Client: The target is a DUF3168 domain-containing protein: MLSDYFAVEPKIVDLLTPNEGILVVNTPFSVDDMLQITNIAPALNVIYVGDRGVDSVGQGRANMVTQQWLIVLAVRDASSQLDQTSNIRKEADPLIRELLSKMQGFNPQVAGFRSFERVDAGVQIGSSSGFAYFPFLFEIKFIN

The starting antibody Fv is: VH: QVQLQESGPGLVKPSQTLSLTCSFSGFSLSTSYFMVGWIRQPSGKGLEWLAYIISDDQKYYNPSLKSRLTISKDTSKNQVSLKITSVTAADTAVYFCARNLTSPSSYWGQGTLVTVSS VL: DIQMTQSTSSLSASVGDRVTITCRASQRIKSNLAWYQQKPGKAVKLLIIYASRLKSGVPSRFSGSGSGTDYTLTISSLQQEDFATYFCQQHYGGTITFGQGTKLEIK

A model of the two together, with the target as the first chain:
């Protein structure tokens, strides 16, 4: 039934692939990799962060797995300006609203997978190396 | 519709500075997010990325050529420029500008030939 | 620092053939790889981005695959208009490098 555990990754990338507001969609190997490779902004970063909660369904014939995908918006942090927090948030706001609108309830049309739902991230990234990072955690369930 | 047009001198003598300009229509450098890059191709050879500039004015250069390259933007003229100093015959190529090279919506200009000849 | 190698500089084939062009990266890149087509006197044309995502309007006979360091472009049934030079390109980590190109010639 499931032929590719990561089949949803290209679907997320395609959904988030930008018109004019986002210059690149990256697929870093991890948050640490994202921090090392970020140069172009505004950027979205699609990061697989793991799975959880394996439950048996169908009288033990199948398992329900929850994949966790972290989507991180990167915006350039012009730290040389004294009041930059307000400007960073104004730049990020429309990009965040579009990102959340696209991802919540997104059905990637992959057999066995349901729809993405936003969950509490619990991840704090903040600013690093001249970029501000805004993380959002999404989950998707599938039967393997 | 987004369009890009390269302009350059056609012929440049060795040791001079080569200046190239990319002009845009269908979008504005003053109101849009963008990444604009320069790529060149010597006759019968491959593509070589030179530099790109981002809407926030960050600039990135090919490390092997960085000491000779300067990229800049002029948002009031809707243009991006590239300068290459101390040119030699090895800099003879077709020069392209391209928008958003990291995106499916990338656009390339048609290219402009520059010949370095004494 | 990421070098892209297309080990075959030219390849001869006939209309109807299945053709595979390869590209190797000097380190692992995830899906930050694109394929371009260039014909003499024509604009450079994007075919595939993110290793396997076909650009809208590109014929379905083109496909891309690969992961890690090894990537391929496949043309399932070669047409007359497909004789061109093909380049891979990486954009991992904000740098951009191209492969040397593979010229596909009619046999």
């Amino acid at each position: 039934m499931l032929s590719d555990y990561f089949a949803v990754e290209p679907k997320i990338v395609d959904l988030l692939t930008p018109n004019e507001g986002i210059l690149v969609v990256n697929t870093p190997f991890s948050v640490d990799d994202m921090l090392q490779i970020t140069n172009i902004a505004p950027a979205l970063n699609v990061i697989y962060v793991g799975d959880r909660g394996v439950d048996s369904v169908g009288q033990g014939r199948a398992n329900m797995v929850t994949q966790q995908w972290l989507i991180v918006l990167a915006v350039r942090d012009a730290s040389s300006q004294l009041d930059q927090t307000s400007n960073i948030r104004k730049e990020a706001d429309p990009l965040i609203r579009e990102l959340l609108s696209k991802m919540q309830g997104f059905n990637p049309q992959v057999a066995g997978f349901r729809s993405f739902e936003r969950v509490d991230a619990g991840v704090q990234i903040g600013s690093s190396s001249g970029f501000a990072y805004f993380p959002f955690l999404f989950e998707i369930k599938f039967i393997n | 519709q987004v369009q890009l047009q390269e302009s350059g001198p056609g012929l440049v003598k060795p040791s001079q500075t080569l200046s190239l300009t990319c002009s845009f229509s269908g979008f504005s450098l003053s109101t849009s997010y963008f990444m604009v890059g320069w790529i060149r191709q010597p006759s019968g050879k491959g593509l070589e990325w030179l530099a790109y500039i981002i809407s926030d004015d960050q600039k990135y250069y090919n490390p092997s050529l960085k000491s000779r390259l300067t990229i800049s933007k002029d948002t009031s003229k809707n243009q991006v420029s590239l300068k290459i100093t101390s040119v030699t015959a090895a800099d003879t190529a077709v020069y392209f500008c391209a928008r958003n090279l990291t995106s499916p919506s990338s656009y390339w200009g048609q290219g402009t030939l520059v010949t370095v000849s004494s | 620092d990421i070098q892209m190698t297309q080990s075959t500089s030219s390849l001869s084939a006939s209309v109807g053939d299945r053709v595979t062009i390869t590209c190797r990266a000097s380190q692992r890149i995830k899906s930050n790889l694109a394929w371009y087509q260039q014909k003499p006197g024509k604009a450079v044309k994007l075919l595939i981005i993110y290793a396997s995502r076909l650009k809208s309007g590109v014929p379905s006979r083109f496909s891309g695959s690969g992961s890690g360091t090894d990537y391929t472009l496949t043309i399932s049934s070669l047409q007359q208009e497909d004789f061109a030079t093909y380049f891979c390109q990486q954009h991992y980590g904000g740098t951009i490098t191209f492969g040397q190109g593979t010229k596909l010639e009619i046999k």

How does it sit?

Consultant: The heavy chain meets the target around L23, I40 and R76, while the light chain covers target V13, D14, F29 and D33. All structures and outcomes here are computed, not measured. Numbering runs sequentially along each chain, and antibody residues are marked heavy or light.

Client: Heavy Y60 rests against target N39 and hydrogen-bonds to its backbone. Where does heavy Y60F stand against the start?

Consultant: Far behind in predicted binding, with no reliable pose. The missing hydroxyl may matter in this particular setting.

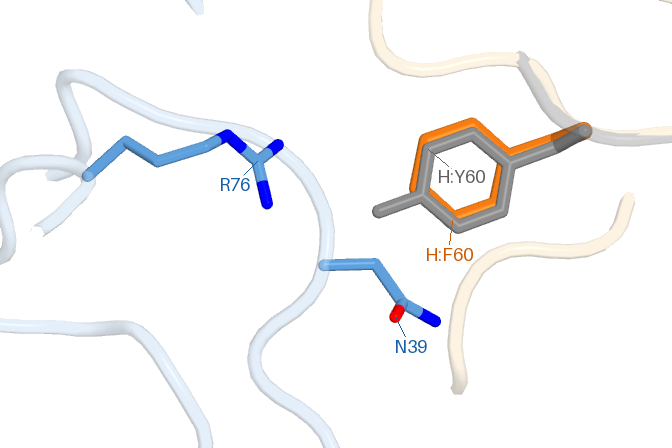
Heavy Y60F is overlaid on the earlier pose, with the old side chain gray, the new one orange, and target N39 and R76 blue. In every panel, a dashed line is a polar contact in that particular model; the text goes by what most predictions agree on, which may be fewer bonds.

Client: Light H91 grazes target V24. Does light H91F sacrifice binding strength?

Consultant: No, predicted strength improves, so this becomes the parent, the design that later variants build on. Light F91 packs against target V24, probably because a nonpolar ring suits valine better.

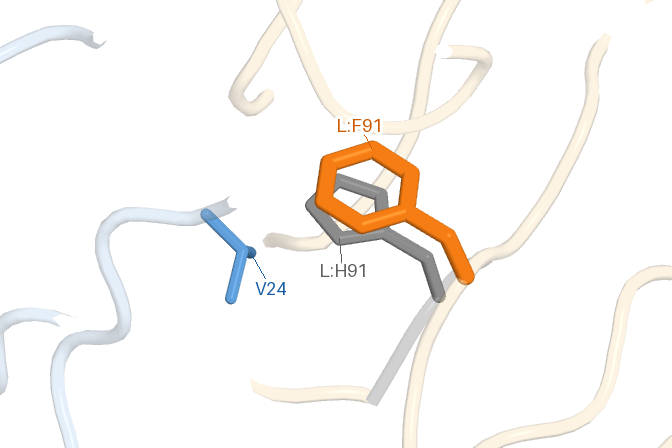
Light H91F is shown beside target V24.

Client: Heavy D56 forms a salt bridge with target R76, while heavy S105 has no stable contact. Is heavy D56T + heavy S105D a stronger binder?

Consultant: No, it is predicted to be far weaker, and its placement is uncertain. Losing the charge pair could explain that, but either mutation may be responsible.

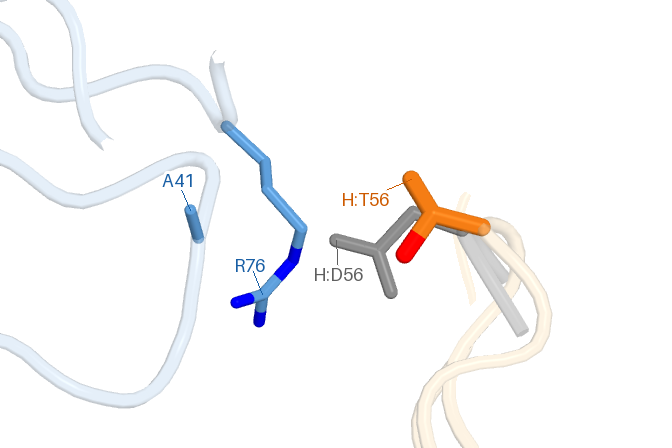
Heavy D56T is overlaid on the earlier pose near target A41 and R76.

Client: Light I49, in the framework, makes no consistent contact. Would light I49Y hold the target more firmly?

Consultant: No, far less firmly in the predictions, without a settled pose. Contacts don't explain this, though a larger ring might crowd neighboring loops.

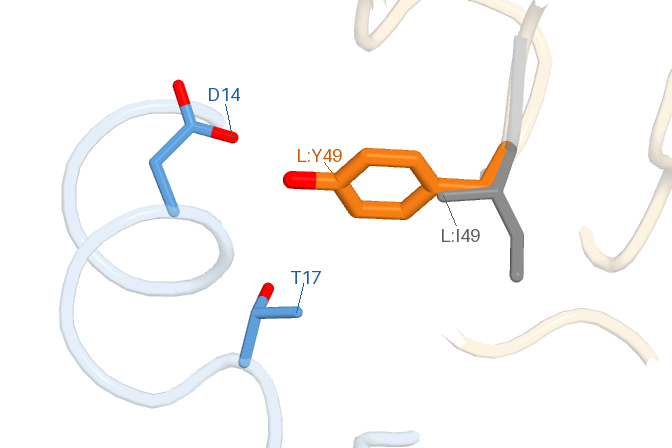
Light I49Y is overlaid on the earlier pose near target D14 and T17.

Client: Light N32 hydrogen-bonds to target N26. Where does light N32H stand?

Consultant: Far behind the parent, as computed, with no dependable pose. Histidine can form hydrogen bonds, but its ring probably cannot match the small amide's geometry.

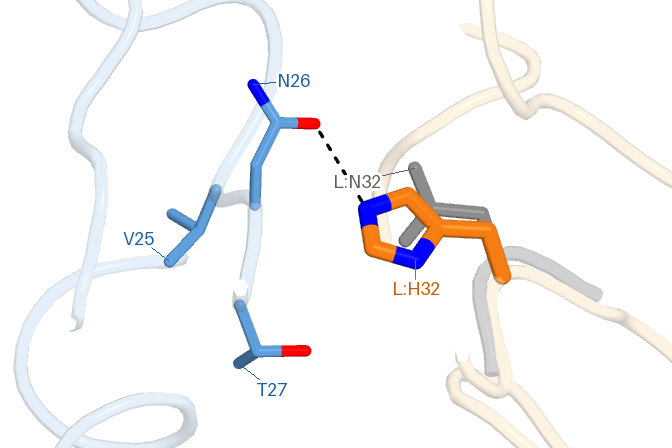
Light N32H is shown with target V25, N26 and T27.

Client: Does light N32I, at that same contact, sacrifice strength?

Consultant: Yes, predicted strength falls sharply, and placement is again unclear. Isoleucine's side chain cannot hydrogen-bond, so the two variants suggest that both shape and polarity matter.

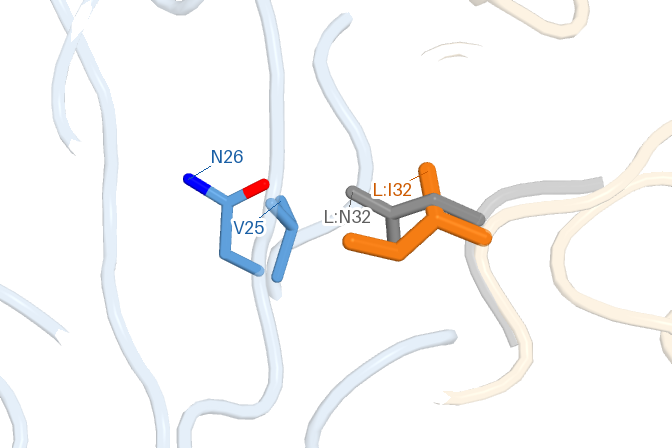
Light N32I is overlaid on the earlier pose near target V25 and N26.

Client: Heavy P104 lies against target T17. Is heavy P104F stronger?

Consultant: No, it is expected to be much weaker, and no clear pose emerges. Phenylalanine may be too bulky, or the loop may need proline's rigidity.

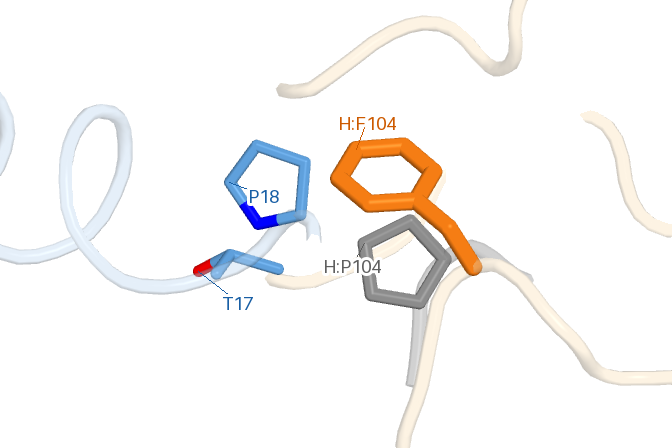
Heavy P104F is shown with target T17 and P18.

Client: Heavy Y33 touches target G21, P42 and L95, and heavy D56 pairs with target R76. Would heavy Y33F + heavy D56S hold more firmly?

Consultant: No, far less firmly as modelled, with no trustworthy pose. Both variants lacking heavy D56 fare badly, suggesting its charge helps, but neither isolates it.

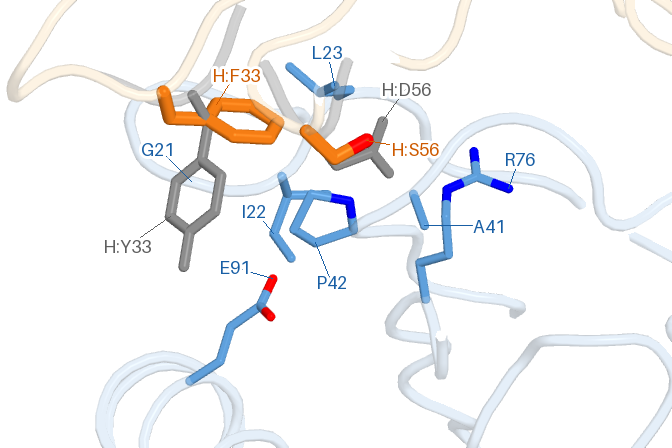
Heavy Y33F + heavy D56S is overlaid on the earlier pose near target G21, P42, R76 and E91.

Client: Heavy Y52 leans on target I40. Changing it along with heavy Y33, where does heavy Y33S + heavy Y52I stand?

Consultant: About level in predicted binding, so the parent stays. Heavy S33 touches target G21 and L23, heavy I52 has no lasting contact, and heavy Y60 loses a hydrogen bond to target R76. Neither replaced ring seems essential.

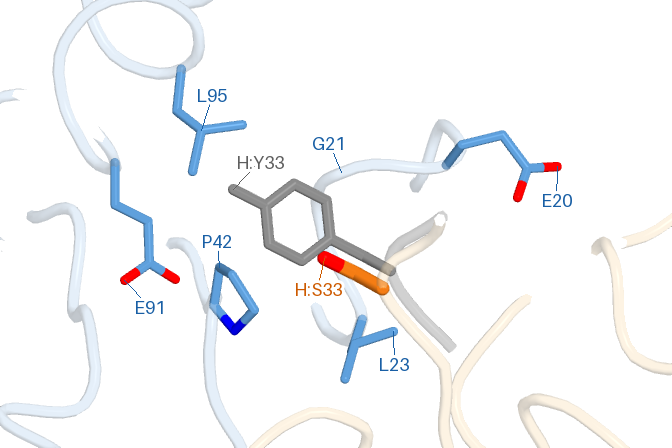
Heavy Y33S is shown with target G21, L23, P42 and L95.

Client: Heavy Y60 hydrogen-bonds to target N39 and R76. Light Y50 covers target V13, T17 and V25, bonding to the last one's backbone. Does heavy Y60S + light Y50V sacrifice strength?

Consultant: Yes, the predicted loss is large, and the pose is unresolved. Removing two rings probably costs packing and hydrogen bonds, but this variant cannot apportion the loss.

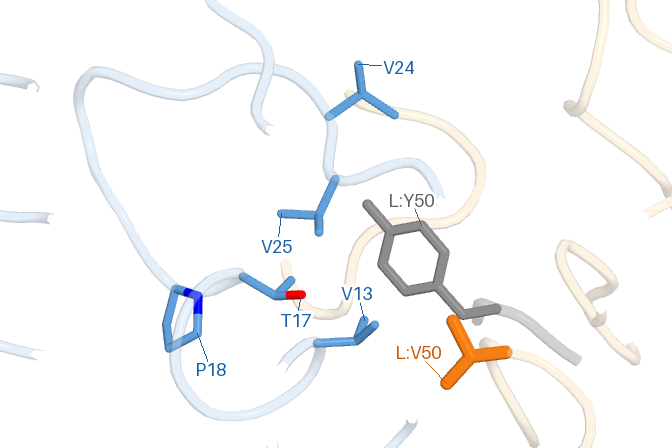
Light Y50V is shown with target V13, T17 and V25.

Client: Light K30 forms a salt bridge with target D33. Is light K30N stronger?

Consultant: Yes, it is predicted to be stronger and becomes the parent. Light N30 makes hydrogen bonds with target T27 involving both backbones. A shorter residue may let the loop sit closer.

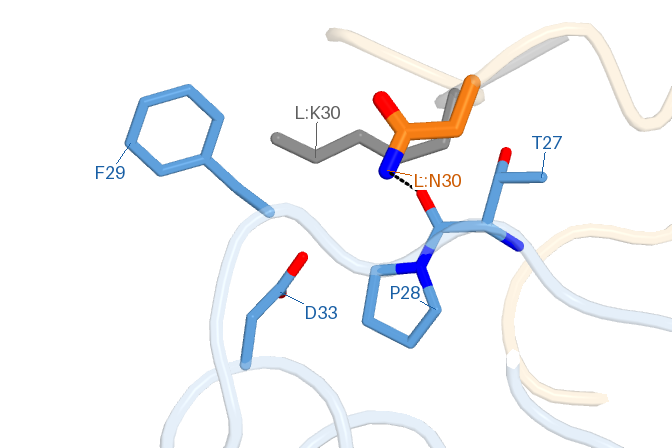
Light K30N is shown with target T27, F29 and D33.

Client: Light N30 has those bonds, while light Y92 hydrogen-bonds to target D33 and touches target I37. Would light N30G + light Y92W hold more firmly?

Consultant: Yes, more firmly as computed, and both mutations carry forward. Light G30 only brushes target T27, while light W92 spans target T27, P28 and I37. Light N32, G93 and T95 gain contacts with target V25, N26 and N39, respectively. The loops may settle better, but neither mutation earns the credit alone.

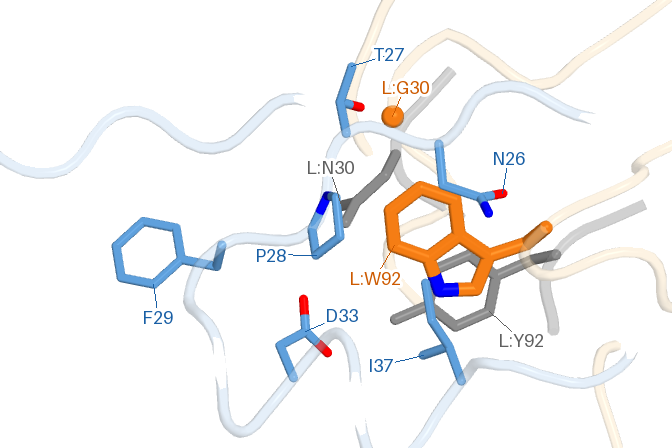
Light N30G + light Y92W is shown with target T27, P28, D33 and I37.

Client: Heavy T102 touches target V24 and hydrogen-bonds to the backbone of target L23. Where does heavy T102Y stand?

Consultant: Roughly level in the predictions, so it isn't kept. Heavy Y102 packs against target V24 and I40, but the backbone bond and those three recent light-chain contacts disappear. Added packing may offset the losses.

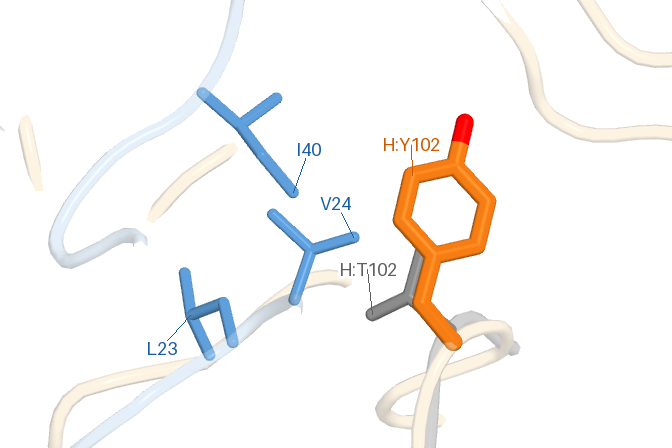
Heavy T102Y is shown with target L23, V24 and I40.

Client: Light Y50 still covers target V13 and V25 and keeps its backbone bond. Does light Y50V alone sacrifice strength?

Consultant: Yes, predicted strength drops steeply. Light V50 scarcely reaches either target valine, and the bond is gone. Tyrosine probably supplies both the reach and the hydroxyl this patch needs.

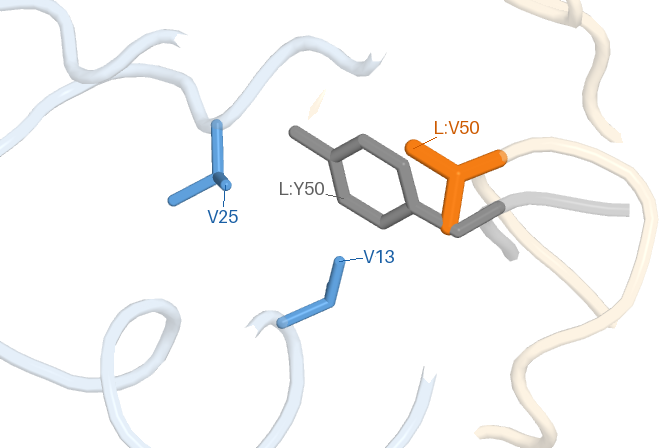
Light Y50V is shown near target V13 and V25, with the old binder overlaid on the new pose.

Client: Light W92 lies across target T27, P28 and I37. Is light W92N stronger?

Consultant: No, predicted binding is about equivalent, and the parent stays. Light N92 merely skims target I37, so the large ring's packing seems dispensable.

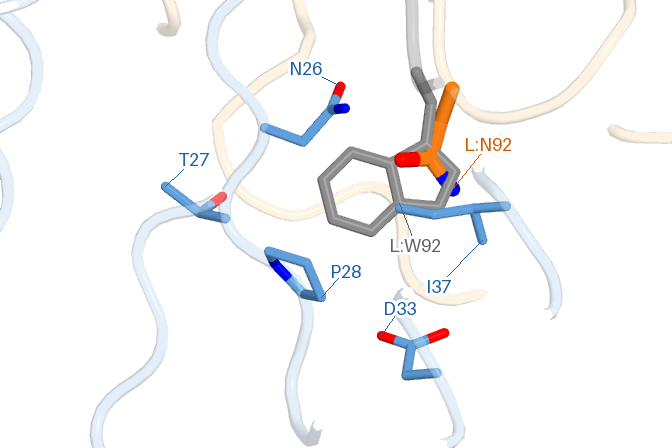
Light W92N is shown with target T27, P28 and I37.

Client: Light R53 forms a salt bridge with target D14 and hydrogen-bonds to target T17. With light W92 packed as before, would light R53K + light W92Y hold more firmly?

Consultant: Yes, more firmly as modelled, making this the parent. Light K53 keeps the salt bridge but not the hydrogen bond, and light Y92 touches target P28 and I37. The contacts don't explain the gain or show which mutation supplies it.

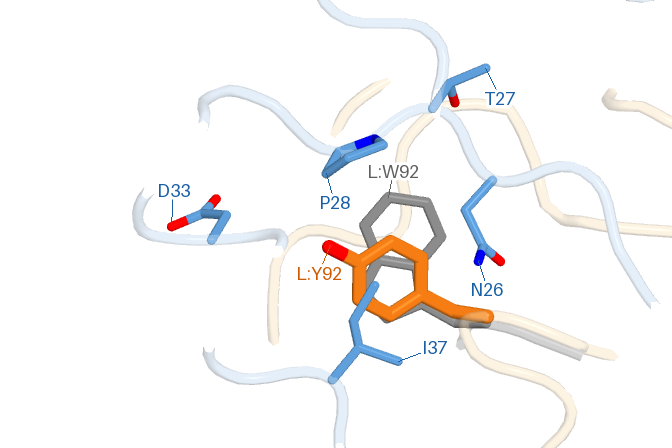
Light W92Y is shown with target T27, P28 and I37.

Client: Heavy Y60 now touches target N39 and I40 and hydrogen-bonds to target R76. Where does heavy Y60I stand?

Consultant: About level in predicted binding, leaving the parent unchanged. Heavy I60 only grazes target N39. That contrasts with heavy Y60F in the starting design; perhaps the revised light chain makes this tyrosine less important.

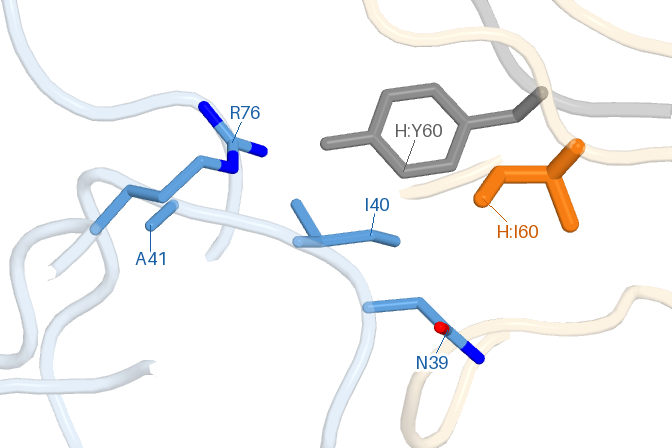
Heavy Y60I is shown with target N39, I40 and R76.

Client: Which design ranks best overall?

Consultant: The one carrying light K30G + light R53K + light H91F, with light Y92 as in the start. Its pose is confidently predicted, and its computed binding is far better than the starting design's.

Its sequence is: VH: QVQLQESGPGLVKPSQTLSLTCSFSGFSLSTSYFMVGWIRQPSGKGLEWLAYIISDDQKYYNPSLKSRLTISKDTSKNQVSLKITSVTAADTAVYFCARNLTSPSSYWGQGTLVTVSS VL: DIQMTQSTSSLSASVGDRVTITCRASQRIGSNLAWYQQKPGKAVKLLIIYASKLKSGVPSRFSGSGSGTDYTLTISSLQQEDFATYFCQQFYGGTITFGQGTKLEIK

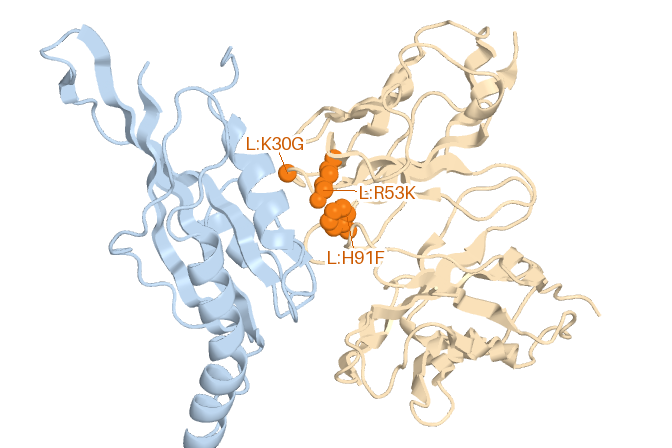
The final complex shows the target in pale blue and the binder in pale orange, with side chains that differ from the start as orange spheres.

Client: What does this target want from a binder?

Consultant: The predictions favor a light chain fitted along the target strand from V24 to N26. That means a nonpolar ring at light 91 against target V24, tyrosine at light 50 reaching target V13 and V25, and asparagine at light 32 bonding to target N26. They also favor a small, uncharged residue at light 30, and the best design keeps a positive charge at light 53 opposite target D14.

Avoid valine at light 50, histidine or isoleucine at light 32, tyrosine at light 49, and phenylalanine in place of heavy P104. Keeping heavy D56 is prudent, though the evidence comes from paired mutations and its salt bridge is absent from the final interface. Heavy 33, 52 and 102 and light 92 appear more tolerant, while the freedom to change heavy 60 seems to depend on the rest of the interface.